# Redesigning a nanobody against a RelE/ParE family toxin

The target was a type II toxin-antitoxin system RelE/ParE family toxin from Rhizobiaceae.

Target sequence: MTVRLTVEAGRDLAEIARYTVTAFGVAQAMHYAALIEHAMGLLAENPLRPASRARDELRPGVRSMHLSRAAARRHAAAHVLYYHLVAGPDEAQDIVILRVLHERMEPLKRLVDANSPEKDSPP

Starting nanobody, numbered sequentially rather than by an antibody scheme: QLQLVESGGGLVQAGGSLRLSCTASGSTKTMGWFRQGPGKEREFVAYIGIRFGLSYYADSVKGRFTISRDNAKNTLYLQMNSLKSEDTAVYYCAAVQSEDPGDPPVWGKGTRVTVSS

Backbone model:
């Protein structure tokens, strides 16, 4: 099972990194990046894990997991992963991260265009 | 103790390319590149997750720079294409070994990139 980002999710992560460096310094930015990777690892192990929630009210098949559910301390994280599962080439499911949004942001409008993995890497 | 050794910096003409390397002496969870230009604060360039190879970039370098990693060699790369004078900076490799904010990140000593017009 692979984890992929939409273009919008990639932009979200870049903005989080830039903001975190400015507001909290480089050390906190690096740890937060590691926390995001850890959270994605938990989803790759079980994308339907109890820490995640079905969010079909936003879009059928969308799920969310708050990053605090992957952190050692719940107050260490303020963002939510929004994702869905897609069928891979060989019937395996892939996880697509649609957005990574601050917990105070309203997700409905922000999910409208987050549909496809970013293919034109690099940046 | 984890150590990071950068190489590949130098002088290059605008429009040119350069590849930076950073070799880690041990395992890491996330690695990235940061830079500090003259008179500026250190800024984010790119990072890559070790497990999924997921990468993202600052807007200023997107489309021009590529971060990658050779896990067998424990080496992080930054391929820099279409270089501009504003890319002139000391480039720092950084890594964390866990998601625990109590574990300090490890930094390389930096490698200087100068882009001439």
């Amino acid at each position: 099972m692979t984890v992929r980002l939409t273009v919008e999710a990639g932009r979200d992560l870049a903005e989080i990194a830039r903001y975190t460096v400015t507001a909290f310094g480089v050390a906190q930015a690096m740890h937060y990046a590691a926390l995001i990777e850890h959270a994605m690892g938990l989803l790759a192990e079980n994308p339907l894990r109890p820490a995640s929630r079905a969010r079909d009210e936003l879009r059928p098949g969308v799920r969310s997991m708050h990053l605090s559910r992957a952190a050692a301390r719940r107050h260490a994280a303020a963002h939510v992963l929004y994702y869905h599962l897609v069928a891979g080439p060989d019937e395996a499911q892939d996880i697509v991260i649609l957005r990574v949004l601050h917990e105070r942001m309203e997700p409905l409008k922000r999910l409208v265009d987050a549909n496809s993995p970013e293919k034109d890497s690099p940046p | 103790q984890l150590q990071l050794v950068e190489s590949g910096g130098g002088l290059v003409q605008a429009g040119g390319s350069l590849r930076l390397s950073c070799t880690a002496s041990g395992s890491t969870k996330t690695m990235g590149w940061f830079r500090q230009g003259p008179g500026k604060e250190r800024e984010f360039v790119a990072y890559i997750g070790i497990r999924f190879g997921l990468s993202y970039y600052a807007d200023s370098v997107k489309g021009r720079f590529t971060i990658s990693r050779d896990n067998a060699k424990n080496t992080l790369y930054l391929q820099m294409n279409s270089l501009k004078s504003e890319d002139t900076a000391v480039y720092y490799c950084a890594a964390v070994q866990s998601e625990d904010p109590g574990d300090p990140p490890v930094w390389g000593k930096g490698t200087r990139v100068t882009v001439s017009s």

Every structure and binding effect described here was predicted by computer, not measured.

## Round 1: T30V

T30V made the nanobody a better predicted binder than the starting design. Threonine had only grazed the target's M30, A33, A34 and E37, whereas valine settled against the two alanines. Trading a hydroxyl for a methyl probably suited that nonpolar patch of helix, and the change was kept.

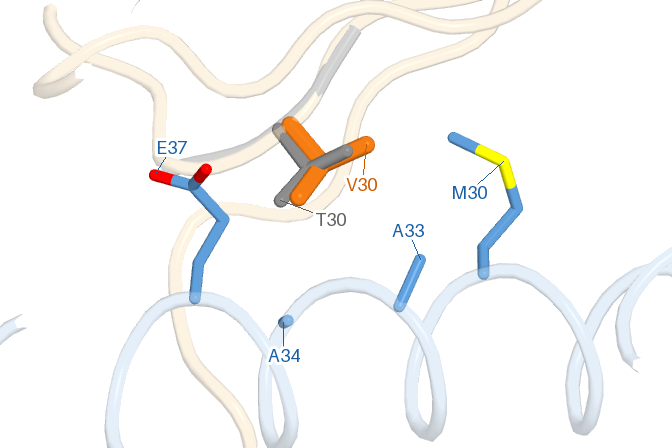
T30V near target M30, A33, A34 and E37, with the old side chain gray, the new one orange and target residues blue. Here and below, any dashes link polar atoms that lie close in one sampled model; only those that persist from model to model count as bonds in the text.

## Round 2: L54N

Swapped into the best design so far, L54N left predicted binding about the same. Leucine had rested on target V3, L5 and M40. Asparagine kept L5 and hydrogen-bonded to the backbone of V3, in a strand, perhaps repaying the lost packing. Leucine stayed.

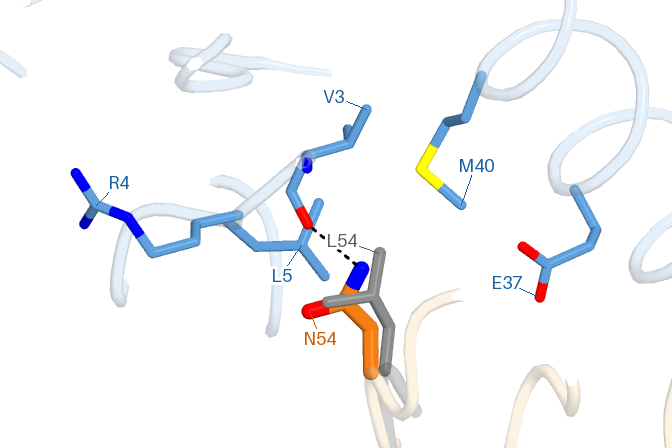
L54N beside target V3, L5 and M40.

## Round 3: E99M

Introducing E99M was predicted to leave binding intact. Methionine lay against target A34, L35 and H38, just as glutamate had, which suggested that the charge mattered little here. The change was not adopted.

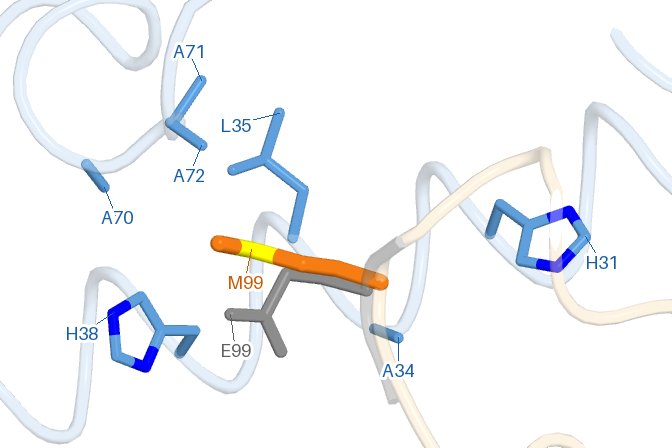
E99M beside target A34, L35 and H38.

## Round 4: E99P + G102D

In modelled binding, E99P + G102D came out level with the best design so far. Proline held target A34 and L35 but let go of H38, while aspartate formed a salt bridge with target R73 where glycine had no steady partner. The effects may have cancelled, or both been small. The pair was set aside.

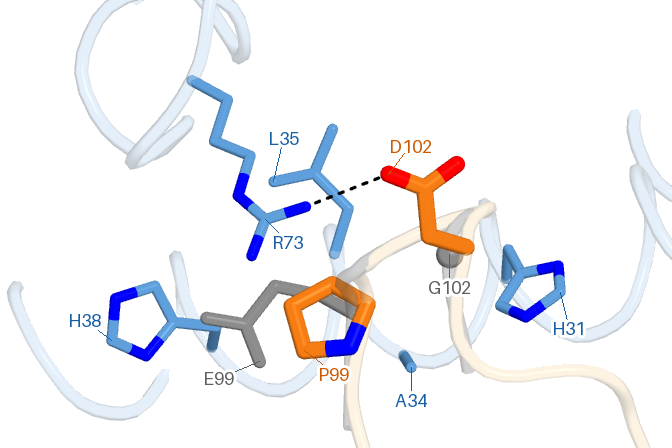
E99P + G102D with target A34, L35, H38 and R73.

## Round 5: L54I + E99P

Swapping in L54I + E99P hardly altered computed binding. Isoleucine kept target L5 and M40 and exchanged V3 for L13, and proline met the same residues as glutamate. Both positions seemed to accept more than one shape, and the design stayed as it was.

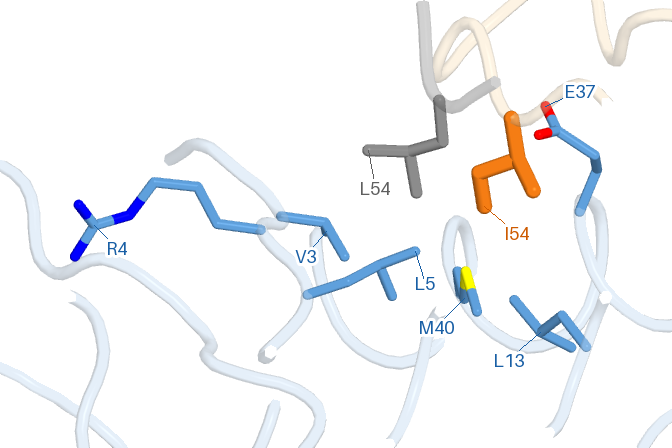
L54I among target V3, L5, L13 and M40.

## Round 6: K29A + G49K + E99S + P104H

Introducing K29A + G49K + E99S + P104H lowered predicted binding. The new lysine pressed against target A33, I36 and E37, serine lost target H38, and binder positions 29 and 104 stayed peripheral. Binder L54 also slipped off target V3. Lysine may have crowded the interface, but no single change could be blamed, and all four were dropped.

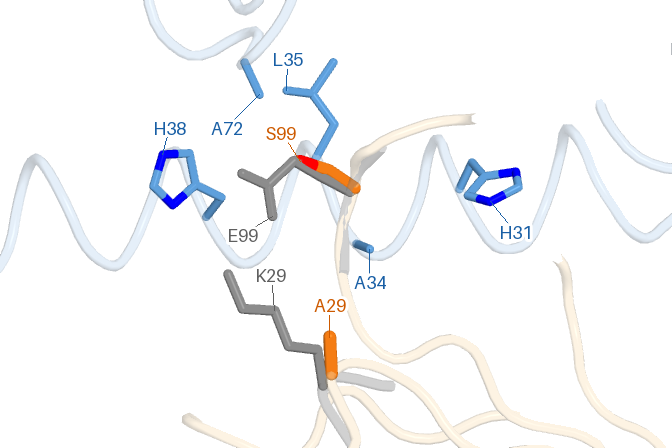
E99S and K29A near target H31, A34, L35 and H38.

## Round 7: M31F + R51E

M31F + R51E gave a predicted binder superior to the best design so far. Phenylalanine just reached target M30, where methionine had made no steady contact. Glutamate made a backbone hydrogen bond with target E37, though it also brought two negative charges together. Binder Y47 and Y56 gained contact with target M30 and A14, respectively. Both changes went forward, their contributions unresolved.

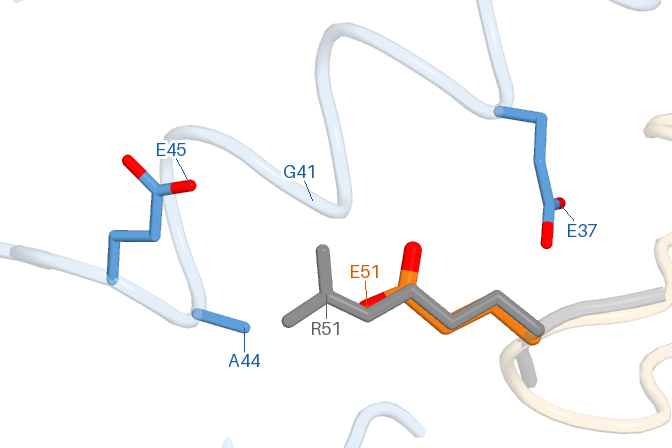
R51E near target E37, G41 and A44.

## Round 8: V30T + E99I

Placed in that new design, V30T + E99I impaired modelled binding. Threonine lost target A33, isoleucine lost target L35, and binder K29 came away from target E37 and H38. New hydrogen bonds elsewhere apparently did not compensate. Round 1 made the missing valine a likely cause, and the pair was discarded.

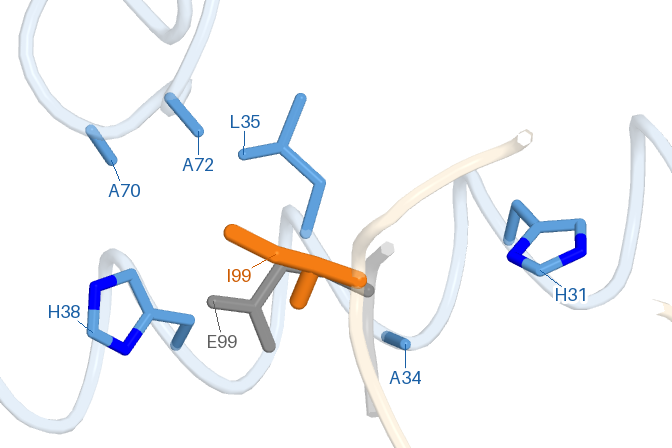
E99I beside target A34, L35 and H38.

## Round 9: F31M + V96I

Introducing F31M + V96I was predicted to weaken binding. Isoleucine added target H31 to valine's contact with target M30, while methionine gave up phenylalanine's light touch on that same M30. Losing the ring may have outweighed the extra packing. Neither change was retained.

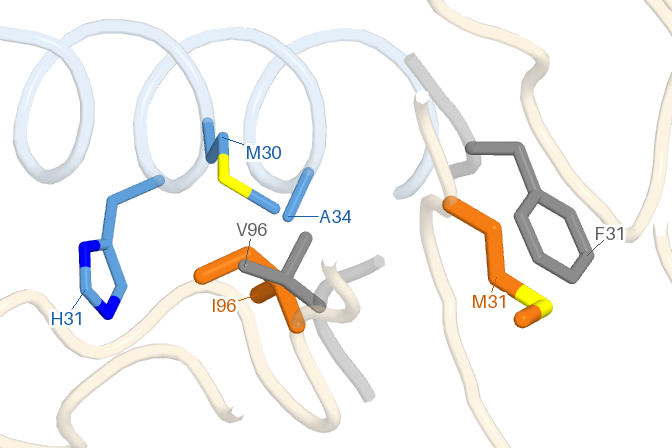
V96I and F31M with target M30, H31 and A34.

## Round 10: F52Y

F52Y made the predicted binder far inferior to the best design so far. Phenylalanine had nestled among target V3, M40, G41 and A44. Tyrosine made a backbone hydrogen bond with target E37 but lost M40. Burying a hydroxyl is costly without a partner, and this nonpolar site probably offered none. Phenylalanine remained.

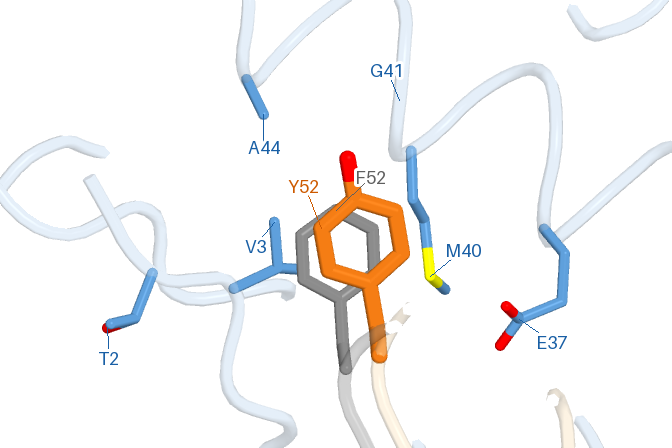
F52Y among target V3, E37, M40, G41 and A44.

## Round 11: V30T + E99T

Swapped in together, V30T + E99T reduced computed binding. Binder T30 only skimmed the alanines that valine had leaned on, and binder T99 kept target A34 but lost L35 and H38. This again fitted a preference for valine at binder position 30, without isolating it. The pair was rejected.

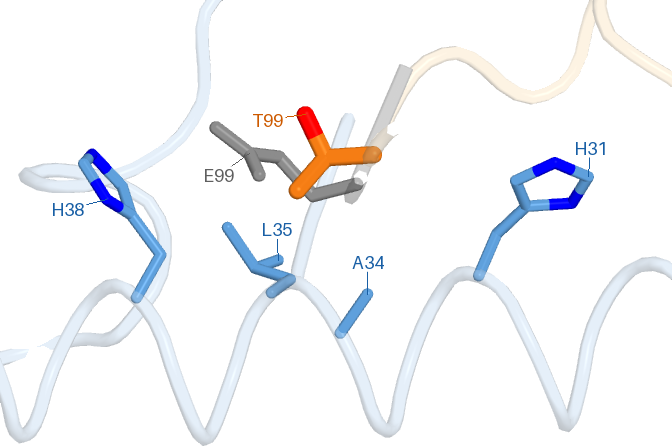
E99T beside target A34, L35 and H38.

## Round 12: E51R

Introducing E51R left expected binding essentially unchanged. Arginine removed the like-charge pairing with target E37 and kept the backbone hydrogen bond, which needs no particular side chain. Charge seemed unimportant here, and glutamate stayed in place.

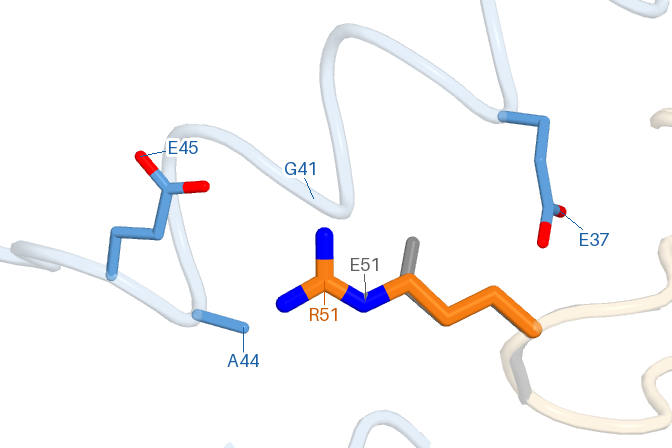
E51R near target E37, G41, A44 and E45.

## Round 13: F31M

F31M alone gave a poorer predicted binder than the best design so far. Its faint contact with target M30 vanished, binder K29 lost target E37 and H38, and binder F44 lost target A14. Together with round 12, this credited the gain in round 7 to phenylalanine, which was kept. With so little direct contact, the ring may have worked by supporting the nanobody's binding surface.

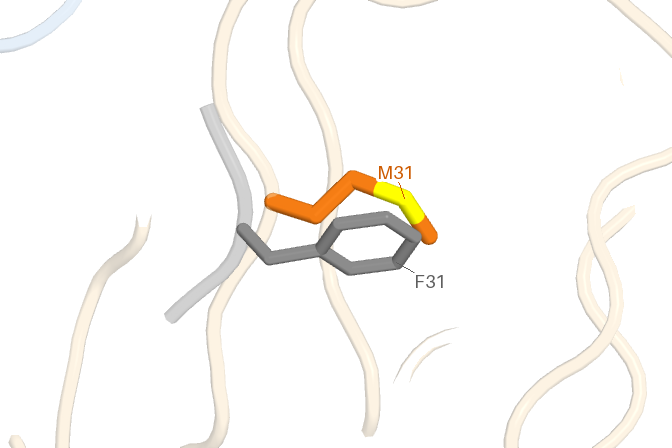
F31M, with no target residue near enough to be drawn.

## Round 14: Y47I + E51R + V96I + E99P

Swapped into the best design so far, Y47I + E51R + V96I + E99P boosted predicted binding. Binder I47 kept only target A33, giving up A17 and M30, while binder I96 spread across target M30, H31 and A34. Arginine preserved the backbone bond to target E37, and proline preserved the packing on target A34, L35 and H38.

Elsewhere, binder V30, F34 and R42 gained target E37, V21 and V26, respectively, while binder D100 and D103 lost their backbone bonds to target H31. A smaller residue at binder position 47 may have let the surfaces settle differently, but it was never tried alone. All four changes went forward.

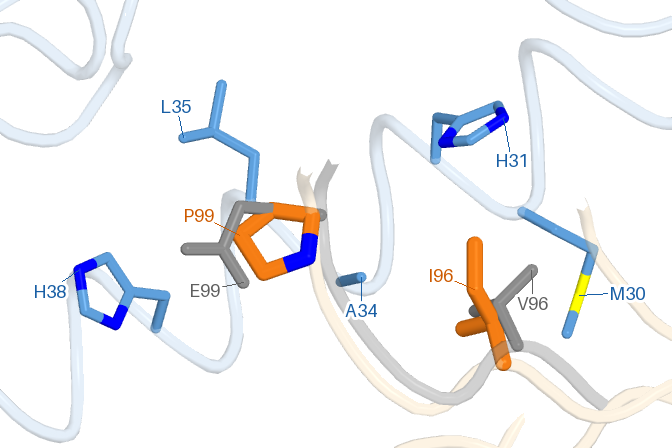
E99P and V96I along target M30, H31, A34, L35 and H38.

## Round 15: I96V

Introducing I96V left modelled binding about where it was. Valine touched only target M30, but the backbone bonds from binder D100 and D103 to target H31 returned. The two arrangements seemed comparable, so isoleucine alone was unlikely to explain the previous gain. It nevertheless stayed.

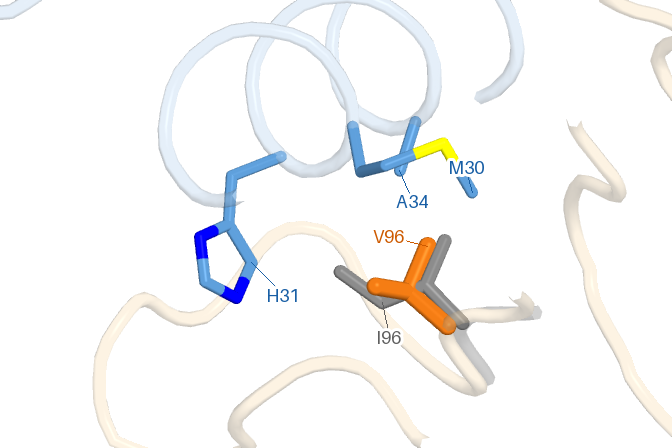
I96V beside target M30, H31 and A34.

## Round 16: G32E + S98G

In predicted binding, G32E + S98G fell below the best design so far. Glutamate pressed on target M30, which glycine had merely brushed, while binder position 98 stayed marginal. Binder V30 lost target A34, and binder I47 lost target A33. A bulky charge against methionine, or a floppier loop, could have been responsible. Both changes were dropped.

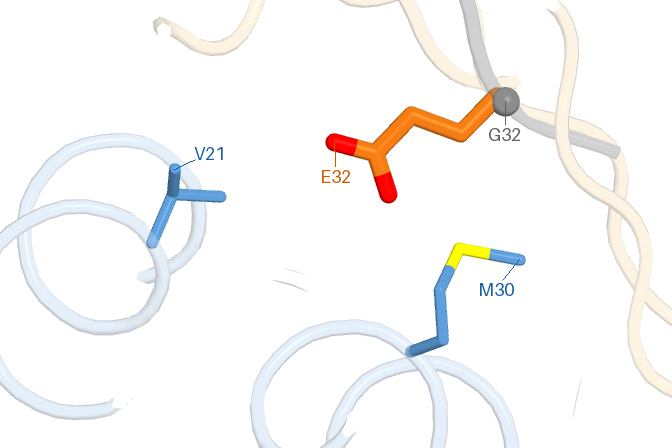
G32E near target V21 and M30.

## Round 17: G32T

Swapping in G32T severely impaired computed binding. Threonine also pressed on target M30, while binder F44 lost target R18 and binder P99 lost target H38, despite gains elsewhere. Both replacements suggested that glycine left needed room for the target's methionine, although the contacts did not explain why threonine fared so badly. Glycine stayed.

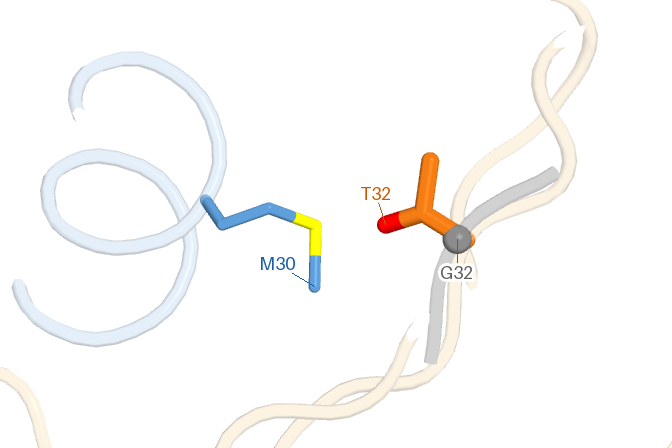
G32T beside target M30.

## T30V + M31F + Y47I + V96I + E99P

The best design overall came from round 14, and it was predicted to bind far better than the start, with a confidently modelled interface.

Final sequence: QLQLVESGGGLVQAGGSLRLSCTASGSTKVFGWFRQGPGKEREFVAIIGIRFGLSYYADSVKGRFTISRDNAKNTLYLQMNSLKSEDTAVYYCAAIQSPDPGDPPVWGKGTRVTVSS

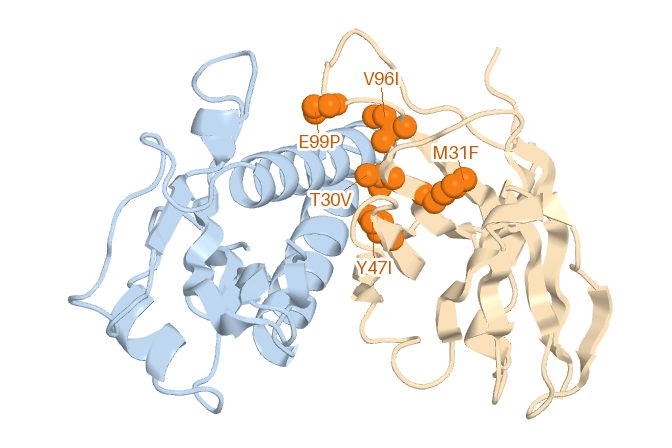
The final complex, with the target pale blue, the binder pale orange and side chains that differ from the start as orange spheres.

So what did this target want? The predictions favored mostly nonpolar packing along its helical surface from V26 to A44. Binder V30 and I47 met the target's alanines there, while binder F34, A94, I96, P105 and W107 covered the stretch around target V26 and M30. Binder F52 and L54 linked target M40 to the neighboring strand, and the rings of binder F44 and Y56 covered the helix around target A14.

On the binder, the clearest predicted preferences were valine over threonine at 30, phenylalanine at 31 and 52, and glycine at 32. There was more freedom elsewhere: either charge at 51, leucine, isoleucine or asparagine at 54, valine or isoleucine at 96, and glutamate, methionine or proline at 99. Isoleucine at 47 was favored only as part of a group. What the predictions argued against was a hydroxyl on the ring at 52, added bulk at 32, and giving up the ring at 31 merely because it hardly met the target.